The target was a DUF6393 family protein from Pseudomonadota.

Target sequence: MSRLLQEVFSSPVPTGFQQVDVSARVRTIVPMGKTRSQVLAALETVSSSKIVIDLPEQLVVRHDKGRPMLDPDARSVVMTFSFNKQHNLTGVRAVYLKSQ

Starting minibinder sequence: SREAQRYAAEIVEAMLDVVERGGASPSDYRAFDIFLDFLADHLDEIESKEELVAYARENFPEEFRIFLRLLERRRAQ

Backbone model:
């Protein structure tokens, strides 16, 4: 598991429909000012990640751990990365939630 | 497909706003989950906002109503 996912999943496991804002944890691995290309490279080290939205100004990525039907601890993280016109990272929003 | 992606991004932002505020219902999370799976699998194939809306109404009409409500709330802020 990559350092990014290890940092996110070190948060307490959500229960029921609870969510955990993990934006700060993601920022420690992917800090402001990184280029869009550097963010993509960091995401390539994360197996099972899917790019959901791929725009010059925004990336949205989803990563699932476990299978919802088989694993009571199935979890997911949704990460949104925002970029300025120079293609530098200006924002991270990330939430960690139990998969349905 | 930039138009479709930007519309989808706005919906994702509206969902994140609800998650961060802590008021999301179980139906909201199910809709969120379904929408993200759909985007991951199909968004590159969608040519317009209207095509995205048509697909959502056809395939997840209940969840799409949730998306529209959330989007209206975000735009009203």
């Amino acid at each position: 598991m990559s350092r990014l996912l290890q940092e996110v999943f070190s948060s307490p496991v959500p229960t029921g429909f609870q969510q955990v804002d993990v934006s700060a944890r993601v920022r420690t691995i992917v800090p402001m000012g990184k280029t869009r290309s550097q963010v993509l490279a960091a995401l390539e080290t994360v197996s099972s990640s899917k790019i959901v939205i791929d725009l010059p100004e925004q990336l949205v990525v989803r990563h699932d751990k476990g299978r919802p039907m088989l694993d009571p601890d199935a979890r997911s993280v949704v990460m949104t990365f925002s970029f300025n016109k120079q293609h530098n990272l200006t924002g991270v929003r990330a939430v960690y939630l139990k998969s349905q | 497909s930039r138009e479709a992606q930007r519309y989808a991004a706005e919906i994702v932002e509206a969902m994140l706003d609800v998650v961060e505020r802590g008021g999301a219902s179980p139906s909201d999370y199910r809709a969120f989950d379904i929408f993200l799976d759909f985007l991951a699998d199909h968004l590159d194939e969608i040519e317009s906002k209207e095509e995205l809306v048509a697909y959502a109404r056809e395939n997840f009409p209940e969840e799409f109503r949730i998306f529209l409500r959330l989007l209206e709330r975000r735009r009203a802020q």

All structures described here were predicted, and each effect was computed at the modelled interface rather than measured.

## Mutant 1: positions 5, 17 and 37

Changing the binder's Gln5 to Met, Asp17 to Met and Asp37 to Asn decreased predicted affinity relative to the starting design, which remained the reference (the best design so far). In helix 1, Met5 still lay against target Leu55 but lost the glutamine's hydrogen bond to the backbone of target Asp54. Asp17, also in helix 1, and Asp37, in helix 2, had formed salt bridges with target Arg93 and Arg62, which their neutral replacements only grazed. Lost polar pairing probably mattered, although no single mutation could be blamed.

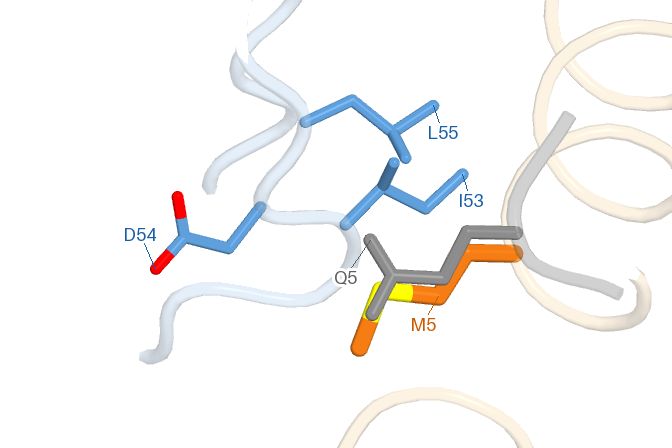
Gln5 to Met near target Ile53, Asp54 and Leu55, with the old side chain gray, the new one orange and target residues blue. In every panel, a dashed line is a polar contact in that particular model; the discussion ignores those that don't recur across predictions.

## Mutant 2: position 7

Tyr7 to Leu left predicted affinity essentially unchanged, and the reference stood. Neither side chain at this helix 1 position made a lasting contact with the target, which probably explains the tolerance.

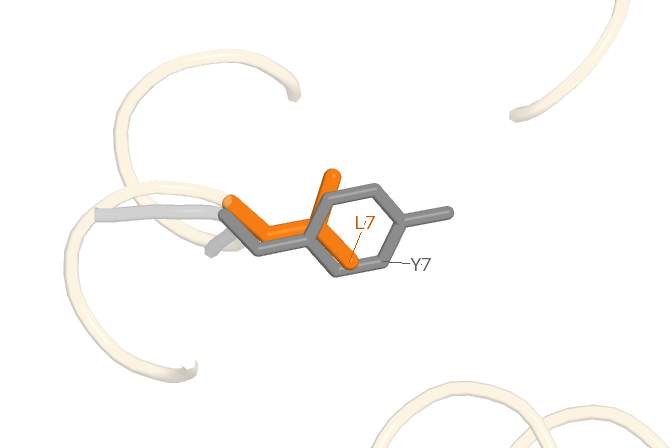
Tyr7 to Leu, with no target residue close enough to be drawn.

## Mutant 3: position 39

Leu39 to Ile was computed to be neutral and was not adopted. Both isomers rested on target Val52 and Ile53 from helix 2, suggesting that this nonpolar patch accepted either shape.

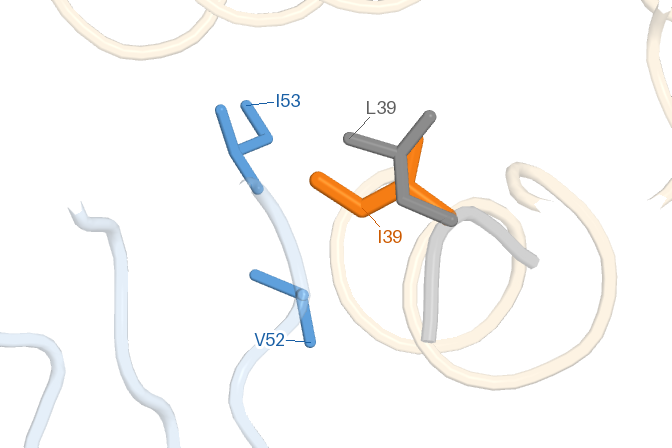
Leu39 to Ile beside target Val52 and Ile53.

## Mutant 4: position 26

With Pro26 to Leu, predicted affinity stayed about level, so proline was retained. Either residue in this part of helix 2 offered a nonpolar surface to target Phe17. The salt bridge from binder Asp37 to target Arg62 disappeared without evident net cost.

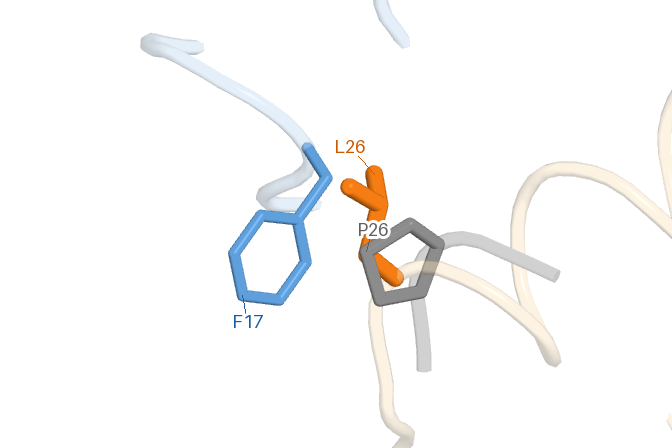
Pro26 to Leu beside target Phe17.

## Mutant 5: position 43

Leu43 to Phe made no appreciable difference to predicted affinity and was set aside. Like the leucine, the larger ring only brushed target Val52 and Ile53, so the added bulk in helix 2 apparently found little to cover.

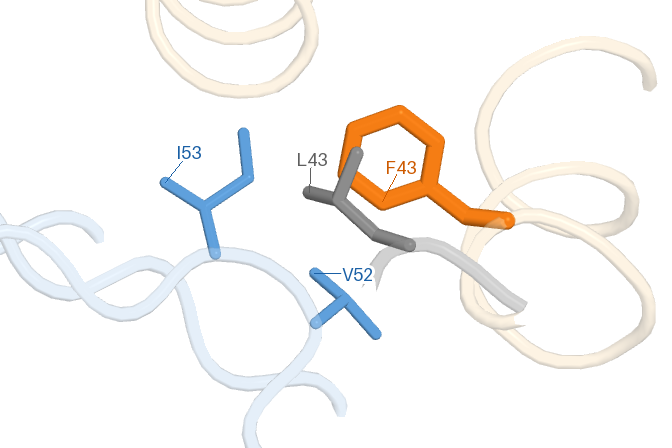
Leu43 to Phe near target Val52 and Ile53.

## Mutant 6: positions 20, 23 and 40

Together, Glu20 to Arg, Gly23 to Arg and Ala40 to Leu were computed to be favorable, and this mutant became the reference. In helix 1, Glu20 had formed a salt bridge with target Arg93 but sat close to the like-charged target Asp21. Arg20 reversed the arrangement, lying against Asp21 while bringing positive charge near Arg93. In helix 2, Leu40 kept the alanine's contact with target Lys50 and also reached target Val52, whereas Arg23, in a loop, found no steady partner. A better charge match with Asp21 and wider nonpolar contact were both plausible contributors.

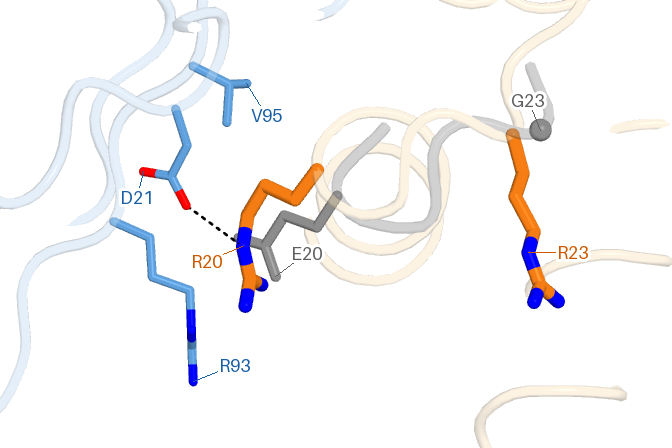
Glu20 to Arg and Gly23 to Arg, with target Asp21, Arg93 and Val95.

## Mutant 7: position 36

Leu36 to Gln sharply decreased predicted affinity and was discarded. Both side chains lay against target Arg62 from helix 2, so the contacts alone did not explain the drop. Leucine may have suited the hydrocarbon stem of that arginine better than a polar amide, which is costly to shield from water.

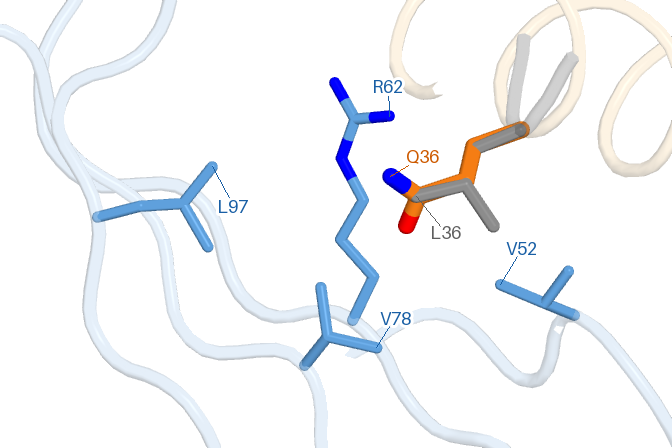
Leu36 to Gln among target Val52, Arg62, Val78 and Leu97.

## Mutant 8: position 8

Ala8 to Phe was computed to be strongly unfavorable, and alanine stayed. The small helix 1 residue had only skimmed target Ile53. The mutant could not be placed reliably on the target, so crowding by the ring remained a conjecture.

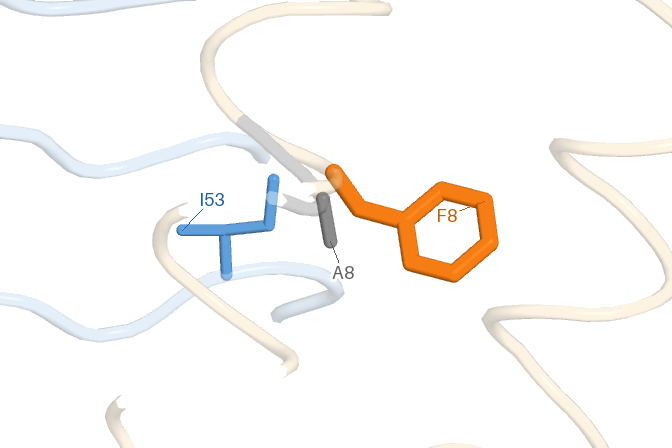
Ala8 to Phe near target Ile53.

## Mutant 9: positions 29, 32 and 36

Combining Tyr29 to Trp, Phe32 to Val and Leu36 to Asp greatly decreased predicted affinity, leaving the reference in place. The original aromatic residues had both contacted target Leu97, and Leu36 had met target Arg62. No dependable binding arrangement emerged for the mutant. Enlarging one ring, removing another and adding a charge may have disrupted this face of helix 2, but the effects could not be separated.

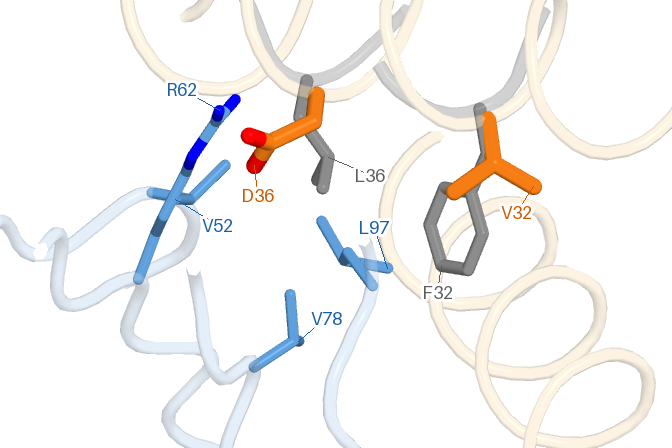
Leu36 to Asp and Phe32 to Val, with the mutant laid onto the earlier design's pose, near target Val52, Arg62, Val78 and Leu97.

## Mutant 10: position 13

Glu13 to Phe produced a large decrease in predicted affinity and was rejected. From helix 1, the glutamate had hydrogen-bonded to target Gln58 and Thr80. Phenylalanine touched the same residues but could not replace those bonds, suggesting that this site required a polar partner.

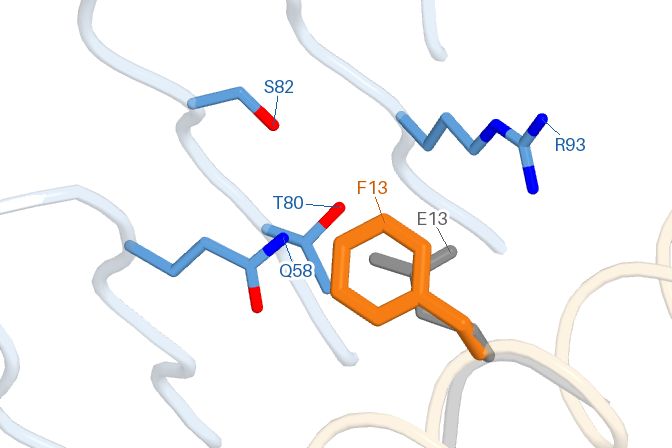
Glu13 to Phe among target Gln58, Thr80, Ser82 and Arg93.

## Mutant 11: position 19

Val19 to Met increased predicted affinity, giving a new reference that also carried Arg20, Arg23 and Leu40. Valine in helix 1 had contacted target Val95, and the longer, flexible methionine extended to target Leu97 as well. Binder Val12 also settled against target Val60, and binder Glu13 and Leu16 against target Thr80. Fuller coverage of the target's nonpolar strand surface probably accounted for the gain.

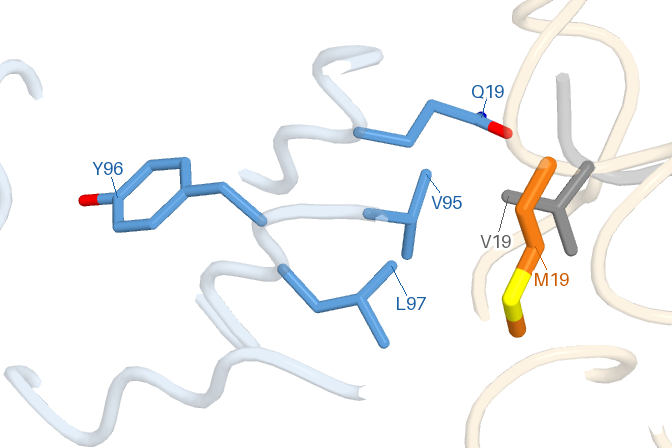
Val19 to Met with target Gln19, Val95, Tyr96 and Leu97.

## Mutant 12: positions 20, 23 and 40

Reverting Arg20 to Glu, Arg23 to Gly and Leu40 to Ala was computed to be highly unfavorable, so the reference was kept. In that reference, Arg20 formed a salt bridge with target Asp21, hydrogen-bonded to target Ser23 and lay along target Arg93 and Val95. Glutamate regained its bridge to Arg93 but again placed negative charge beside Asp21. Position 23 lost a backbone hydrogen bond to target Gln19, and position 40 no longer reached target Val52. The result supported the three residues as a set.

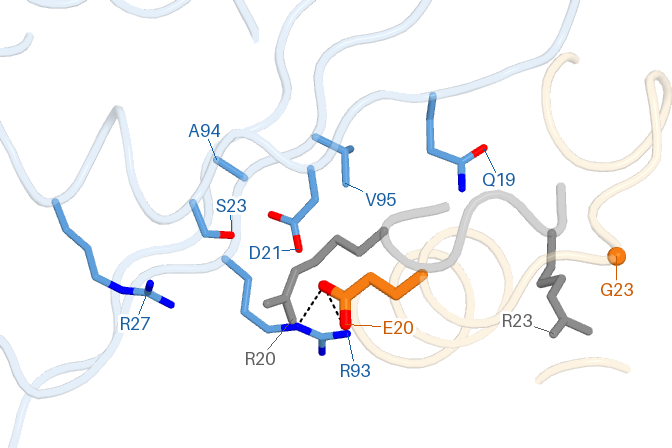
Arg20 to Glu and Arg23 to Gly, with target Gln19, Asp21, Ser23, Arg27 and Arg93 to Val95.

## Mutant 13: positions 2, 6 and 36

Predicted affinity decreased steeply with Arg2 to Lys, Arg6 to Lys and Leu36 to Ile, none of which was retained. In helix 1, Arg2 had covered target Leu55 and Pro56, whereas Lys2 hardly reached Leu55. Lys6 still met Leu55 but lacked the salt bridge to target Glu57. Ile36 kept contact with target Arg62 and added target Val52. Preserving charge and hydrophobicity was therefore insufficient, perhaps because arginine's reach or leucine's shape mattered.

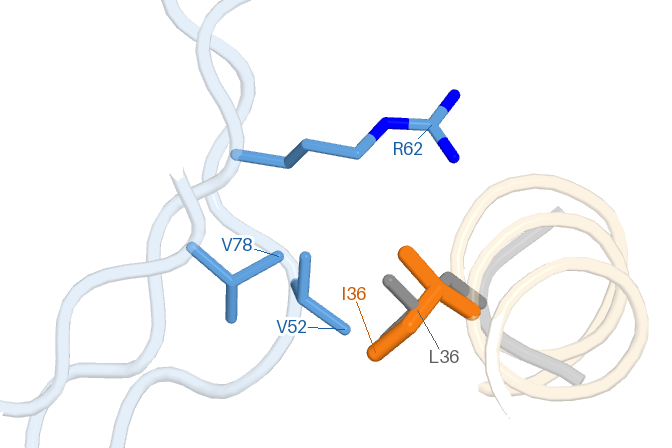
Leu36 to Ile with target Val52, Arg62 and Val78.

## Mutant 14: position 5

Gln5 to Leu was computed to be markedly unfavorable, and glutamine was kept. Leucine preserved the contact with target Leu55 and added target Ile53, so the contacts did not account for the loss. Glutamine's hydrogen bond to the target Asp54 backbone was already absent from this reference. As methionine had also appeared in an unfavorable mutant, the site may have preferred a polar tip.

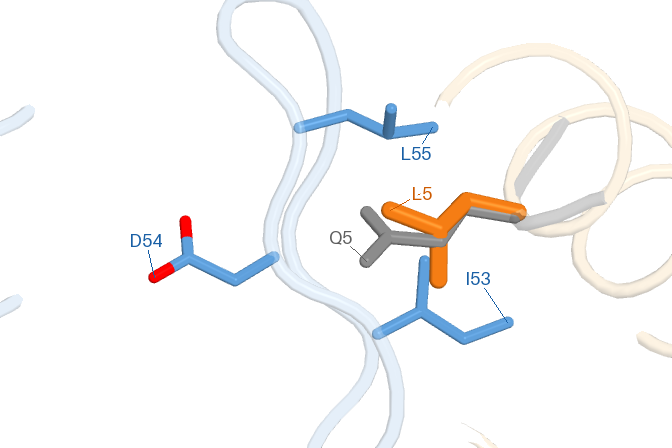
Gln5 to Leu beside target Ile53, Asp54 and Leu55.

## Mutant 15: positions 20, 32 and 36

Arg20 to Met, Phe32 to Ile and Leu36 to Glu together caused a large decrease in predicted affinity, and the reference held. Met20 preserved the packing against target Asp21, Arg93 and Val95, but not the polar bonds to Asp21 and target Ser23. Ile32 lost the ring's contact with target Val78. Glu36 gained a salt bridge with target Arg62, which evidently did not offset the combined cost.

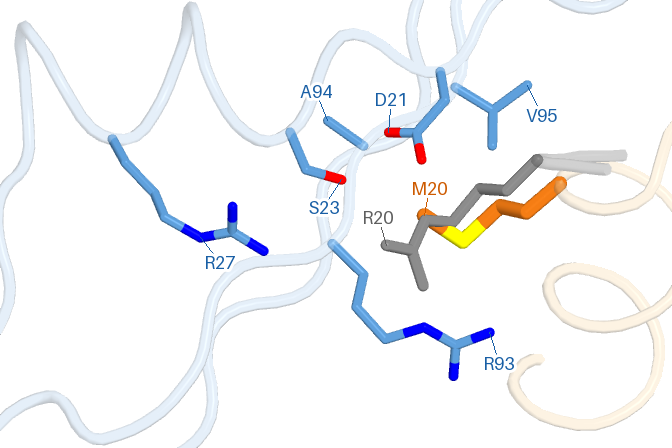
Arg20 to Met with target Asp21, Ser23, Arg27 and Arg93 to Val95.

## Mutant 16: positions 30, 32 and 43

The helix 2 mutations Arg30 to Lys, Phe32 to Glu and Leu43 to Val were computed to be very unfavorable and were dropped. Arg30 had rested on target Met69 and Phe32 on target Val78, while Leu43 was peripheral. The mutant's placement was too uncertain to assign contacts. A charge facing nonpolar Val78 was a plausible cause, though it was not tested alone.

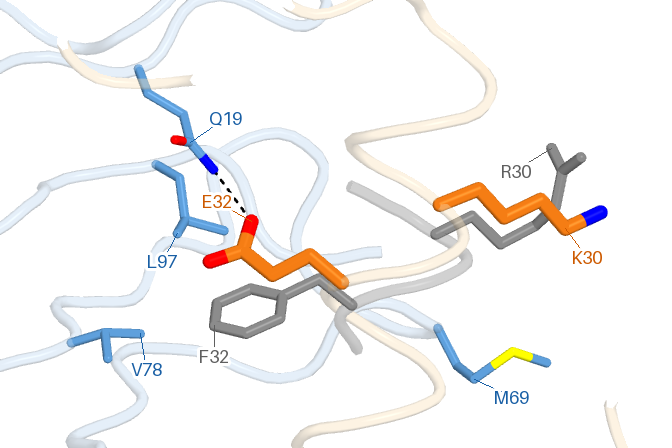
Phe32 to Glu and Arg30 to Lys, with target Gln19, Met69, Val78 and Leu97.

## Mutant 17: positions 20, 24 and 29

With Arg20 to Glu, Ala24 to Gly and Tyr29 to Asp, predicted affinity decreased greatly, and the reference was unchanged. Glu20 again sat near the like charge of target Asp21, and loop residue 24 lost its backbone hydrogen bond to target Gln19. Tyr29 had spanned target Phe17, Met69, Leu97 and Ser99, of which the short, charged aspartate retained only Phe17.

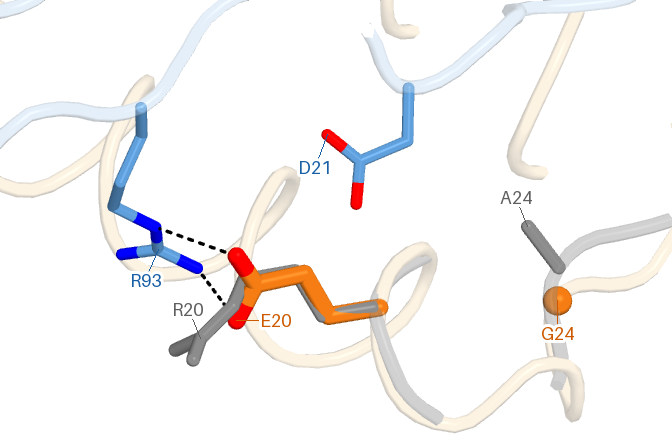
Arg20 to Glu and Ala24 to Gly, with the old binder laid onto the new pose, near target Asp21 and Arg93.

## Mutant 18: position 20

Arg20 to Asn was computed to be unfavorable, so arginine remained. Asparagine hydrogen-bonded to target Asp21 and the backbone of target Ala94, but gave up the salt bridge, the bond to target Ser23 and the contact with target Val95. This isolated mutation suggested that arginine's length and charge outweighed its proximity to the positively charged target Arg27 and Arg93.

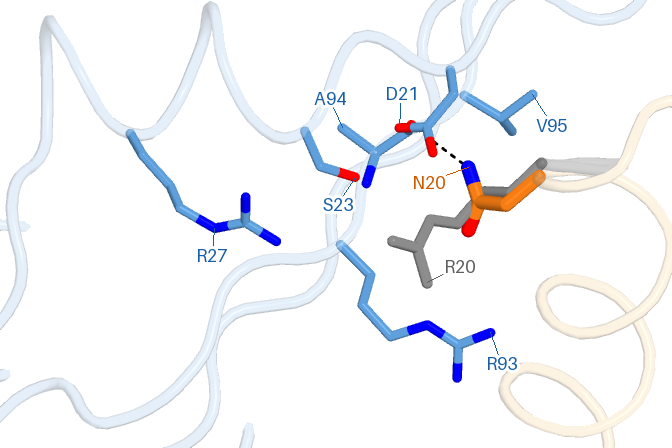
Arg20 to Asn with target Asp21, Ser23, Arg27 and Arg93 to Val95.

## Mutant 19: positions 20, 24 and 53

Arg20 to Glu, Ala24 to Gly and Val53 to Glu decreased predicted affinity and were not carried forward. Positions 20 and 24 changed their contacts as in mutant 17, while binder residue 53, in helix 3, had no steady target partner in either form. The milder loss here hinted that removing Tyr29 had added to the earlier penalty, although the mutants also differed at position 53.

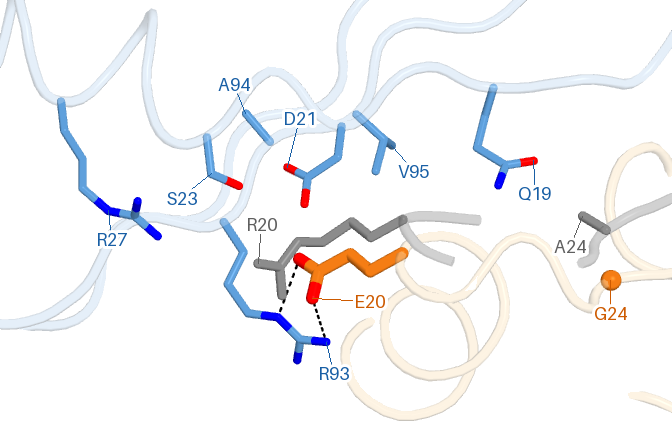
Arg20 to Glu and Ala24 to Gly, with target Gln19, Asp21, Ser23, Arg27 and Arg93 to Val95.

## The final design and the target's preferences

The best design was mutant 11, carrying Val19 to Met, Glu20 to Arg, Gly23 to Arg and Ala40 to Leu. Its predicted affinity was far above that of the starting design, and its interface was modelled with confidence.

Final sequence: SREAQRYAAEIVEAMLDVMRRGRASPSDYRAFDIFLDFLLDHLDEIESKEELVAYARENFPEEFRIFLRLLERRRAQ

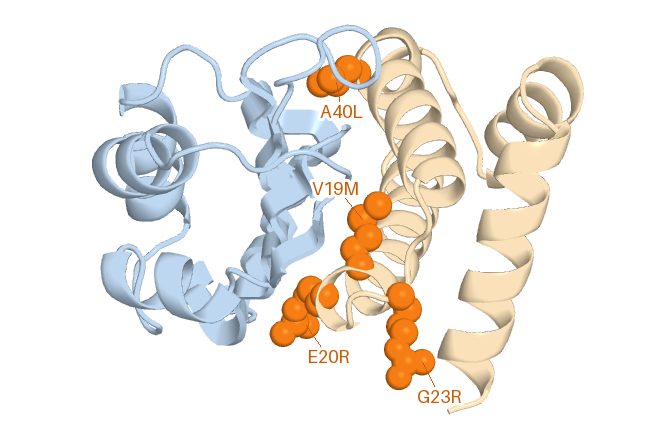
The final complex, with the target pale blue, the binder pale orange and side chains that differ from the start as orange spheres.

The predictions favored a binder that covered the target's nonpolar strand residues with helices 1 and 2 while satisfying the polar groups nearby. Single mutations gave the clearest evidence: a long nonpolar side chain at 19 for target Val95 and Leu97, arginine at 20 for target Asp21 and Ser23, and glutamate at 13 for target Gln58 and Thr80. They also favored glutamine at 5 and leucine at 36 over the alternatives tried and, less certainly, a small residue at 8.

Combined mutations gave more tentative support to the binder's aromatic Tyr29 and Phe32, to Leu40 against target Val52, and to Arg2 and Arg6 around target Leu55 and Glu57. The same held for the loop's backbone bonds to target Gln19 and for acidic residues facing target Arg62 from position 37. Binder positions 7, 26, 39 and 43 tolerated the substitutions tried without benefit. The predictions argued against negative charge beside target Asp21, polar residues at 36, bulk at 8, and trading the hydrogen bonds of Glu13 for nonpolar contact.